The starting design was an antibody Fv against a TonB-dependent receptor from Flavobacterium. All structures and binding outcomes described here were computed by a structure prediction model, and none was measured in an assay.

Target sequence: MLKKTFATILFLLLCNTICAQESQKITLKEFIEQVKEKNESIKKADSVNVMINDLLTENHDEYKIDPKNISRMEILVIEPEKNTSGVKPSIIISTIIK

Starting design: VH: QVQLKQSDAELVKPGASVKISCKASGYNLTKTAVHWVKQKPEQGLDWIGYILMYVGFRKYNEKFKDKVTLTADKSSSTASMHLNSLTSEDSAVYFCKRRNDDPTYWGQGTTLTVSS VL: DILMTQSHKFMSTSVGDRVSITCKASQDIESLLAWYQQKPGRSPKVLIYSSNKRSTGVPDRFTGSGSGTDFTLTISNVQSEDLTDYFCQQYYSYTLTFGVGTKLELK

Modelled complex:
Amino acid sequence: MLKKTFATILFLLLCNTICAQESQKITLKEFIEQVKEKNESIKKADSVNVMINDLLTENHDEYKIDPKNISRMEILVIEPEKNTSGVKPSIIISTIIK
Amino acid sequence: QVQLKQSDAELVKPGASVKISCKASGYNLTKTAVHWVKQKPEQGLDWIGYILMYVGFRKYNEKFKDKVTLTADKSSSTASMHLNSLTSEDSAVYFCKRRNDDPTYWGQGTTLTVSS
Amino acid sequence: DILMTQSHKFMSTSVGDRVSITCKASQDIESLLAWYQQKPGRSPKVLIYSSNKRSTGVPDRFTGSGSGTDFTLTISNVQSEDLTDYFCQQYYSYTLTFGVGTKLELK
Repeated sequence: MLKKTFATILFLLLCNTICAQESQKITLKEFIEQVKEKNESIKKADSVNVMINDLLTENHDEYKIDPKNISRMEILVIEPEKNTSGVKPSIIISTIIK
Repeated sequence: QVQLKQSDAELVKPGASVKISCKASGYNLTKTAVHWVKQKPEQGLDWIGYILMYVGFRKYNEKFKDKVTLTADKSSSTASMHLNSLTSEDSAVYFCKRRNDDPTYWGQGTTLTVSS
Repeated sequence: DILMTQSHKFMSTSVGDRVSITCKASQDIESLLAWYQQKPGRSPKVLIYSSNKRSTGVPDRFTGSGSGTDFTLTISNVQSEDLTDYFCQQYYSYTLTFGVGTKLELK
């Protein structure tokens, strides 16, 4: 039992290391999910907007980024204003890509 | 080619309000953060804030939060800065700009003179 | 706020010389720094972004270097049109801050 548990843990660690060394582009949808996994406070956000180099990018399923090129990321939580109909509470992931 | 065109210079009295506009020609500002910057003679540049008009997001420098309101008209791709309760300290050249990388665009500047 | 310090308000040089203008950030800003040139009565023009990348159309004599807190704009083979103001800007924070500038003058 101990040997099986150790091998499972080591396999997961090796997989993470190998996957992390292979730099390749991911979709913004995948990127948003990674950010949510690392930030418990935003896991339940209703909507997420992504800014790349001061530009709002909407094609989350199609637009791809290489995470190794991200220089900085900031997460903004926006509460809805009383009289802003049609605008929902949102998270803005603001990133600068080199 | 892209230009950011700002409204003309203003001469106003203390206590008045003014609106300074910024419109792109050849480009749509709705998906771009539009930053506003104040420059007084022989002084540095002060960042005022930005607006991202597509989502209605505004962020202000705390120094200007009670002085400035940023607005936008998506249909005309025009960002505007409203300054209230003007004093001589508000006399400056005001710029709109977009981005901090390549390409970076600055408006031509709008000179505001507050004089009694 | 992130303070951007340019220690020299004025620097004297001659046409053909090499000059270096420095900028220091009050905290680590990685490489998220731009250099601007501004002529009197004109809007700023970006020269360098990301610390060391030349903007399109900027002559090769302008180079940027540094990361973290210490940054340098170097102008090789100074031309007469280069005798104007230069300032840095950080964009590590979306609360942008600027150096007060360095005026490059004829010696």

HC and LC mark the binder's heavy and light chains, and residues without a chain label belong to the target. Numbering is sequential along each chain and follows no antibody scheme.

In CDR-H1, HC K31 and HC A33 made backbone-to-backbone hydrogen bonds with target L56 and D54, and HC K31 formed a salt bridge with E58. In CDR-H2, HC L52 lay against M51 and L56, HC Y54 against L56 and E58, and HC F57 against L76, I78 and I92, while HC K59 paired with E74. LC L32, LC Y92 and LC Y94 gathered around target R72.

## Mutant 1: HC L52E/N100R

HC L52E/N100R ranked far worse than the starting design. HC L52 had covered target M51 and L56, while HC N100 in CDR-H3 had no stable contact. The mutant could not be placed reliably, so its contacts are unknown. Burying a carboxylate against two hydrophobic side chains is a plausible cost, though the arginine may share the blame.

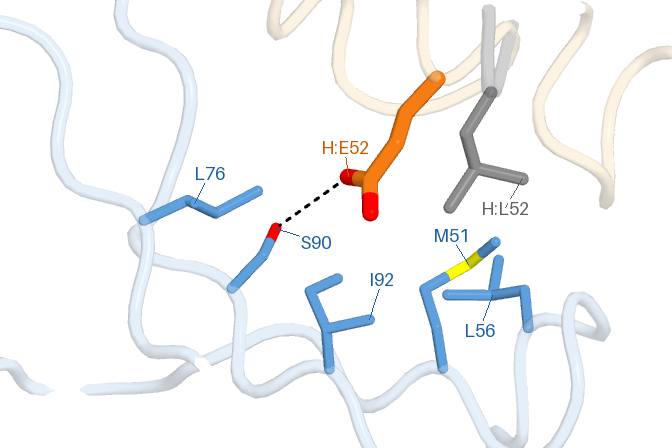
HC L52E near target M51, L56, L76, S90 and I92, with the old side chain gray, the new one orange and target residues blue. Here and below, any dashes link polar atoms that lie close in one sampled model; a bond that most other predictions lack is treated as absent in the text.

## Mutant 2: HC Y27L/V55I

With HC Y27L/V55I, predicted affinity was about unchanged. HC Y27 in CDR-H1 had only grazed target L55, and leucine made no lasting contact. In CDR-H2, the larger HC I55 settled against N49 and I92, which valine had just brushed, while LC Y94 lost its packing on R72.

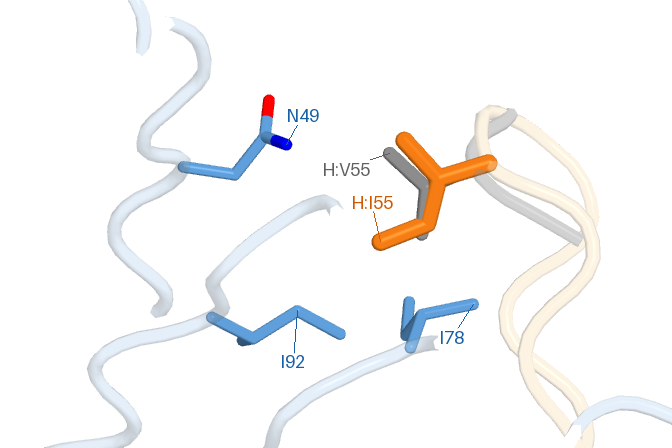
HC V55I with target N49, I78 and I92, the old binder overlaid on the new pose.

## Mutant 3: HC D102Y

HC D102Y ranked level with the starting design. Neither side chain at this CDR-H3 position engaged the target steadily. Elsewhere, HC D101 reached N53 and LC Y94 traded packing on R72 for a hydrogen bond to S94, while HC Y54 let go of E58.

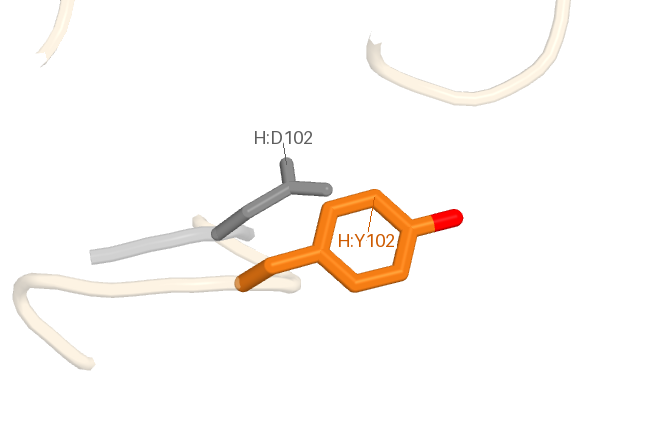
HC D102Y, with no target residue near enough to be drawn.

## Mutant 4: HC V55K/F57I

The CDR-H2 pair HC V55K/F57I made no clear difference to predicted binding. HC K55 lay along target L56 and formed a salt bridge with E58, which lost its hydrogen bond from HC Y54. HC I57 touched N49 and S90 instead of the L76, I78 and I92 patch that phenylalanine had covered. Gains and losses may have cancelled.

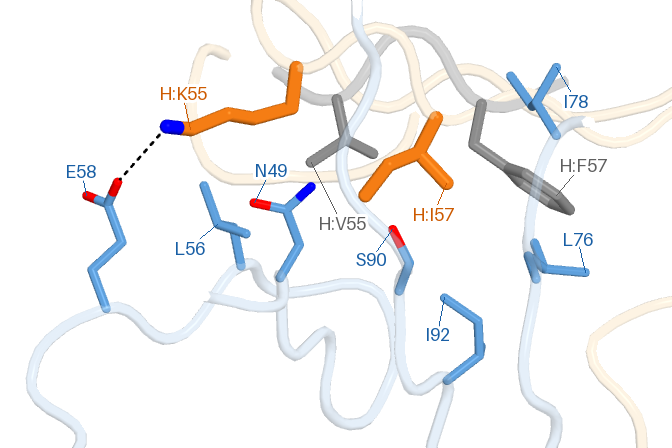
HC V55K/F57I among target N49, L56, E58, L76, I78, S90 and I92.

## Mutant 5: LC L32H

LC L32H was predicted to bind more tightly and became the running best. The CDR-L1 leucine had rested on target S71, R72 and I96. Histidine stayed against S71 and I96 and added a hydrogen bond to S71. LC Y94 moved from R72 to I96, and LC Y92 lost its backbone hydrogen bond to R72. The gain belongs to this single edit, probably because an imidazole can both pack and satisfy a polar neighbour, whereas leucine can only pack.

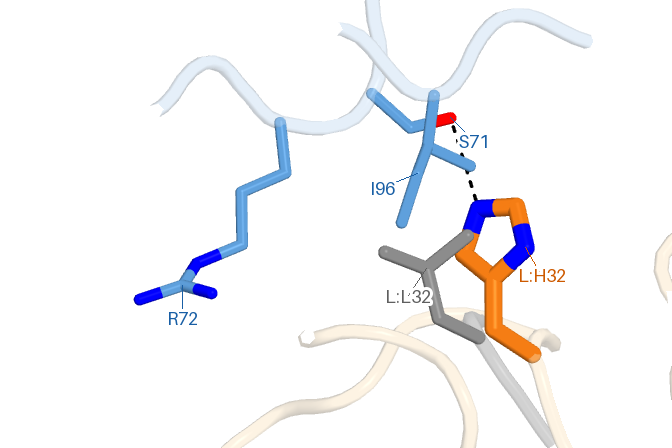
LC L32H beside target S71, R72 and I96.

## Mutant 6: HC Y54E/R98D

HC Y54E/R98D ranked about the same as the running best. HC E54 kept the tyrosine's contact with target L56 but put a negative charge near E58. In CDR-H3, HC R98 had only skimmed D54, and aspartate found no partner. The like charges were tolerated, perhaps because flexible side chains can turn toward solvent.

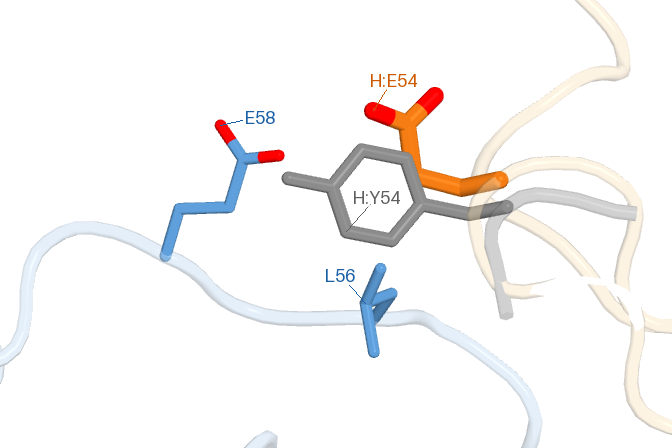
HC Y54E with target L56 and E58, the old binder overlaid on the new pose.

## Mutant 7: HC Y50H/LC S93R

Predicted affinity decreased sharply with HC Y50H/LC S93R. HC Y50 in CDR-H2 had been in marginal contact with target M51 and L76, as had LC S93 in CDR-L3 with R72 and I96. The mutant had no dependable pose, and such light contacts do not explain the drop. Repulsion between the new arginine and target R72 is one possibility.

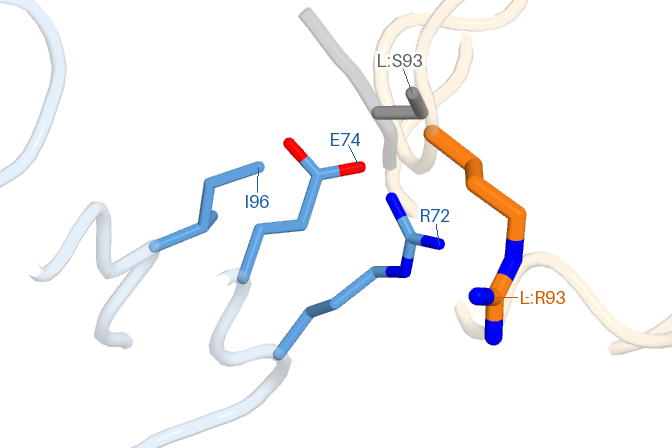
LC S93R with target R72, E74 and I96, the mutant overlaid on the earlier design's pose.

## Mutant 8: HC T32I/LC E30K

HC T32I/LC E30K was predicted to stabilize the complex, and both edits joined the running best. In CDR-H1, threonine had leaned on target D54, whereas HC I32 met L55, a natural partner for an aliphatic side chain. In CDR-L1, LC K30 gave up the glutamate's hydrogen bond and most of its contact with S71. LC Y94 gained packing on D54. The new packing may have outweighed the loss, but neither edit was tested alone.

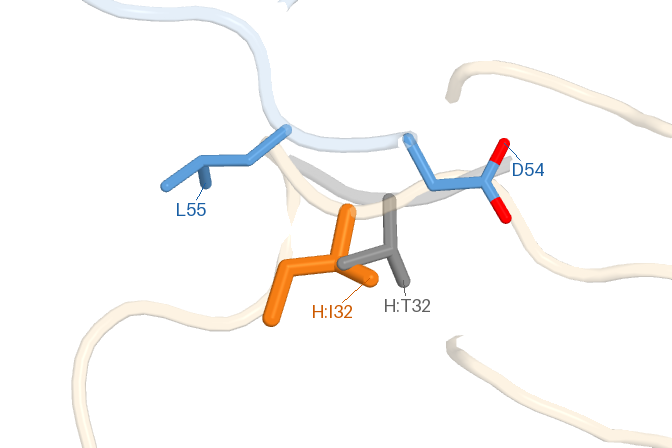
HC T32I next to target D54 and L55.

## Mutant 9: HC K31E/LC H32F

HC K31E/LC H32F was predicted to bind far more weakly. Reversing the charge at HC 31 removed the salt bridge to target E58, and the backbone bond to L56 went too, leaving contact with L55. LC F32 could not hydrogen bond to S71 and lay on R72 and S94. The pose shifted, and HC A33 and HC H35 both lost their hydrogen bonds to D54. Removing two polar anchors together probably let the binder slide.

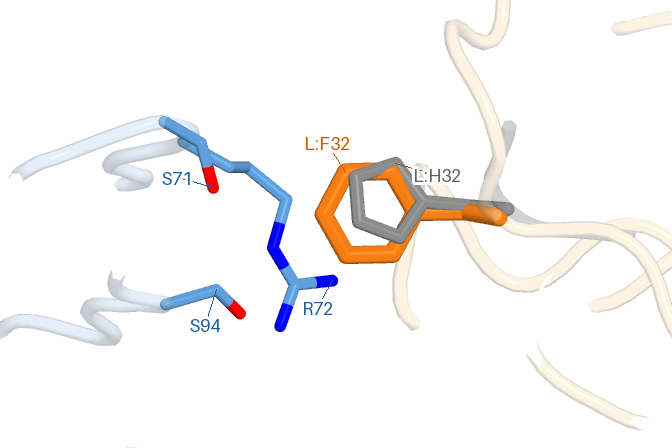
LC H32F with target S71, R72 and S94, the old binder overlaid on the new pose.

## Mutant 10: HC N100L/LC H32V

HC N100L/LC H32V ranked far worse than the running best. HC N100 had by now acquired a hydrogen bond to target D54, which leucine replaced with packing on N53. The short LC V32 scarcely reached I96 and lost the histidine's contacts with S71 and K98. HC A33 and HC H35 again released D54. New hydrogen bonds from HC R99 to S94 and from LC Y94 to D54 evidently did not compensate.

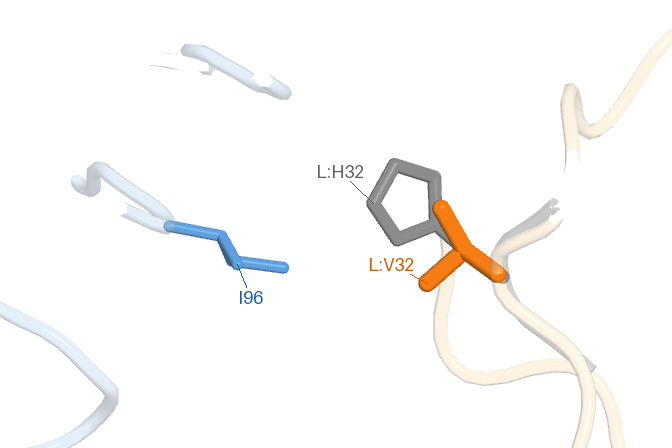
LC H32V with target I96, the old binder overlaid on the new pose.

## Mutant 11: HC I32L/LC Y94L

A large decrease in predicted affinity followed HC I32L/LC Y94L. HC L32 still touched target L55 and added D54. The bigger change was in CDR-L3, where LC Y94 had packed against M51, D54 and I96 and hydrogen bonded to the backbone of N53, D54 and T95. Leucine made only a backbone hydrogen bond to E74, and HC H35 lost its bond to D54. Loss of the tyrosine's polar network seems the likelier cause.

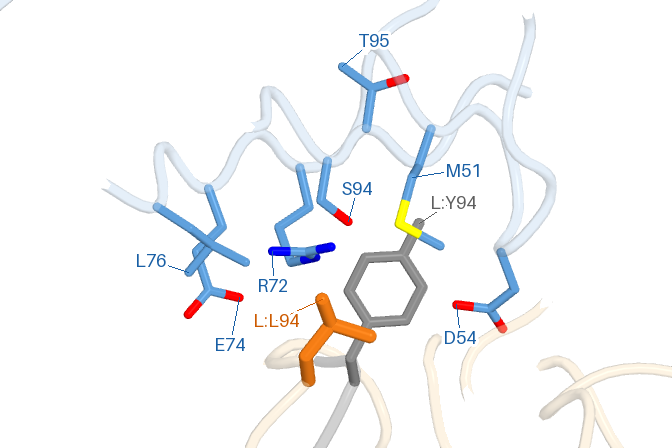
LC Y94L among target M51, D54, R72, E74, L76, S94 and T95.

## Mutant 12: HC Y50Q

On its own, HC Y50Q was predicted to destabilize the complex. The tyrosine had rested on target M51, and glutamine held no steady contact. The salt bridge from HC K59 to E74 also disappeared, as did the bonds from LC Y94 to the N53 and D54 backbone. The ring may therefore brace its neighbours as well as cover the methionine.

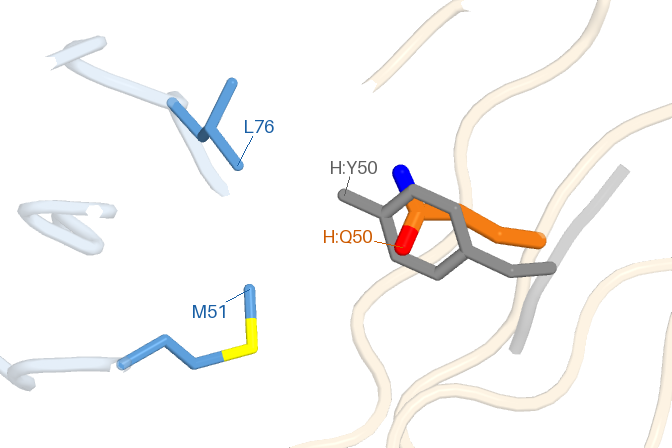
HC Y50Q near target M51 and L76.

## Mutant 13: HC I32S/LC Y94N

HC I32S/LC Y94N left the ranking essentially unchanged. HC S32 only brushed target D54 and L55, but HC R99 took up packing on L55. LC N94 replaced the tyrosine's broad contacts with hydrogen bonds to D54 and S94. Set beside mutant 11, this suggests that side-chain hydrogen bonding matters more than bulk at LC 94, although the accompanying edits differed.

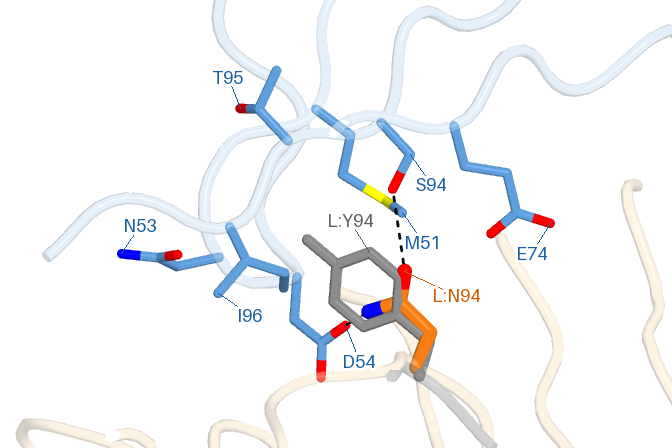
LC Y94N among target M51, N53, D54, E74, S94, T95 and I96.

## Mutant 14: HC Y54K/F57I

Predicted affinity increased with HC Y54K/F57I, and both edits were carried into the running best. HC K54 stayed against target L56 and turned the tyrosine's hydrogen bond with E58 into a salt bridge. Lysine suits this spot by offering a hydrocarbon stem and a charged tip. HC I57 kept I78 and I92 and exchanged L76 for N49. HC V55 moved from I78 to N49, and LC S93 gained packing on R72 and a hydrogen bond to E74. HC F57I had also appeared in the neutral mutant 4, but with another partner and background, so credit cannot be divided.

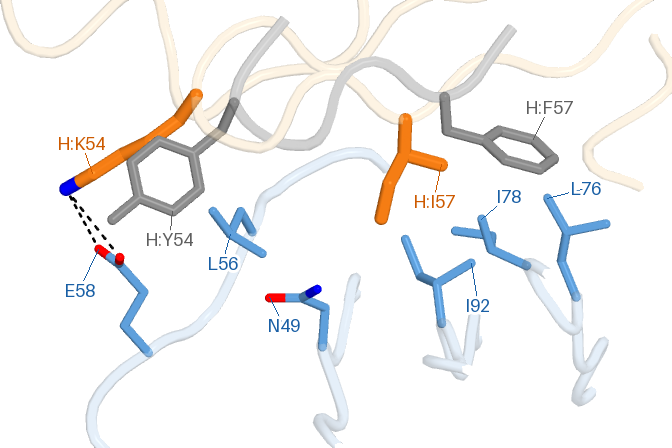
HC Y54K/F57I among target N49, L56, E58, L76, I78 and I92.

## Mutant 15: HC G56N/LC Y92F

HC G56N/LC Y92F was predicted to bind about as tightly as the running best. HC 56 in CDR-H2 had no stable contact before or after. LC F92 kept a ring against target S71 and R72 but lost the hydrogen bond to the S71 backbone, so the hydroxyl appears dispensable.

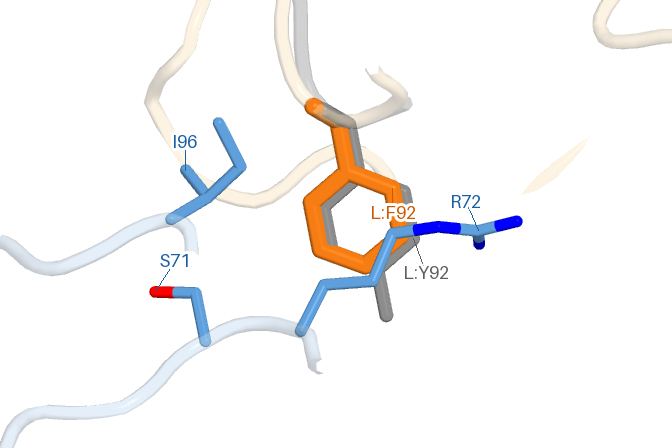
LC Y92F beside target S71, R72 and I96.

## Mutant 16: HC K54R/V55S

HC K54R/V55S ranked far worse. HC R54 preserved the contact with target L56 and the salt bridge to E58, though it no longer packed against E58. HC S55 lost the valine's contacts with N49 and L56. Since isoleucine and lysine had been tolerated at HC 55, serine may offer too little nonpolar surface, but a cost from the arginine cannot be excluded.

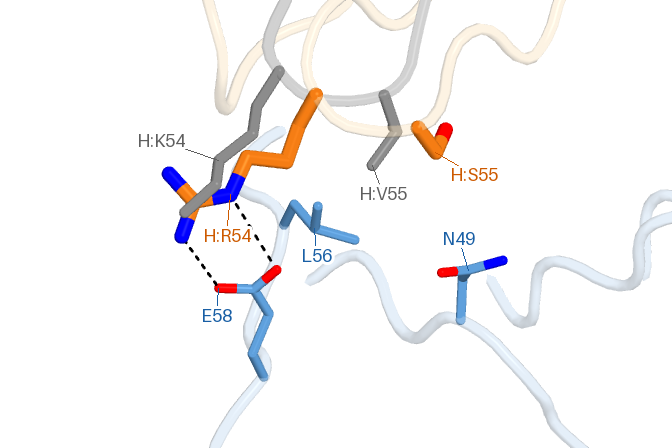
HC K54R/V55S with target N49, L56 and E58.

## Mutant 17: HC A33L/Y50R

HC A33L/Y50R was predicted to destabilize the complex severely. HC L33 kept the alanine's backbone bond and packing with target D54 and also reached M51. HC R50 left M51 for a salt bridge with E74. Meanwhile HC V55 came away from N49 and L56, and HC K54 lost its packing on E58. The longer side chains may have displaced CDR-H2, costing more than the new ion pair returned.

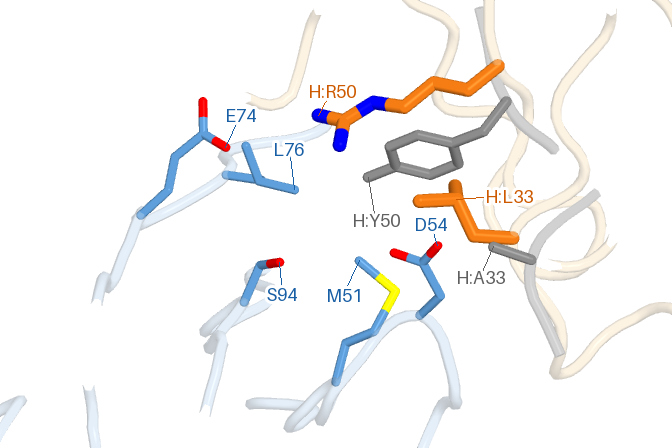
HC A33L/Y50R among target M51, D54, E74, L76 and S94.

## Mutant 18: HC I57Y/LC Y92T

With HC I57Y/LC Y92T, predicted binding was much weaker. HC Y57 lay on target L76 and I78, giving up N49 and I92, and HC V55 and HC K54 lost the same packing as in mutant 17. LC T92 only grazed R72 and I96, where tyrosine had covered S71 and R72. Because phenylalanine had been tolerated at LC 92, the missing ring is a likely contributor, alongside the disturbance in CDR-H2.

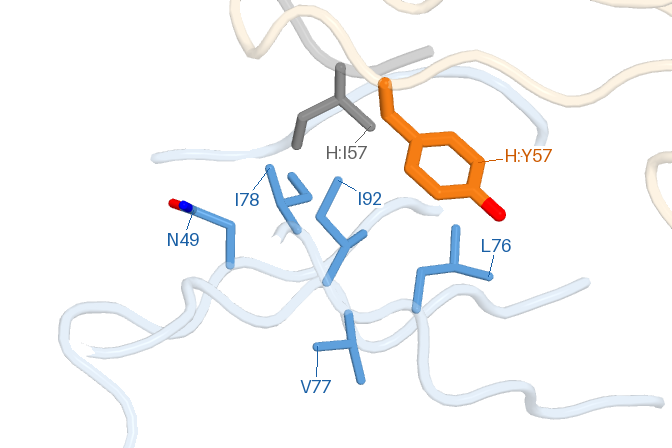
HC I57Y among target N49, L76, V77, I78 and I92.

## The overall best and what the target favors

The overall best was mutant 14, carrying HC T32I/Y54K/F57I and LC E30K/L32H. It ranked far better than the starting design, and its interface was predicted with confidence.

Final design: VH: QVQLKQSDAELVKPGASVKISCKASGYNLTKIAVHWVKQKPEQGLDWIGYILMKVGIRKYNEKFKDKVTLTADKSSSTASMHLNSLTSEDSAVYFCKRRNDDPTYWGQGTTLTVSS VL: DILMTQSHKFMSTSVGDRVSITCKASQDIKSHLAWYQQKPGRSPKVLIYSSNKRSTGVPDRFTGSGSGTDFTLTISNVQSEDLTDYFCQQYYSYTLTFGVGTKLELK

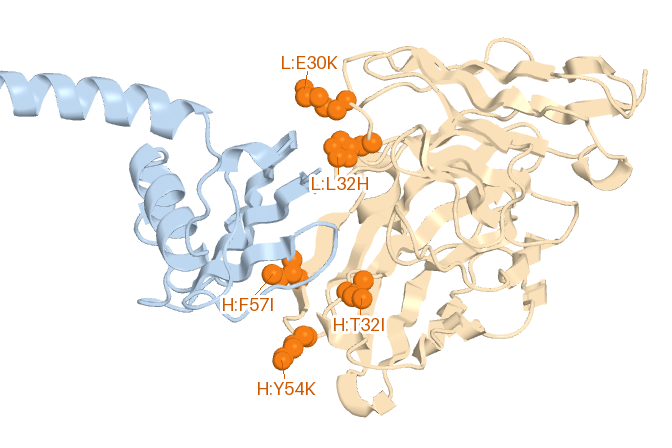
The whole final complex, with the target pale blue, the binder pale orange and the side chains that differ from the start as orange spheres.

The predictions favor a binder that holds the target stretch from D54 to E58. HC K31 and HC A33 supplied backbone hydrogen bonds, HC H35 and HC N100 bonded to D54, and HC I32 covered L55. Lysines at HC 31 and HC 54 paired with E58, although HC 54 also tolerated an acid in one double mutant.

On the neighbouring hydrophobic surface, they favor tyrosine at HC 50 over M51, leucine at HC 52 over M51 and L56, and side chains with aliphatic surface at HC 55 and HC 57, toward N49, L56, I78 and I92. HC K59 added a salt bridge to E74. In the light chain, they favor histidine at LC 32 to pack and bond with S71, an aromatic ring at LC 92 against S71 and R72, and a hydrogen-bonding side chain at LC 94 near D54.

The predictions argue most directly against replacing HC Y50. On the less certain evidence of paired edits, they also disfavor acids at HC 31 or HC 52, purely hydrophobic residues at LC 32, LC 94 or HC 100, small polar residues at HC 55 or LC 92, and added bulk at HC 33. Every mutant that broke the bond between HC H35 and target D54 ranked far worse.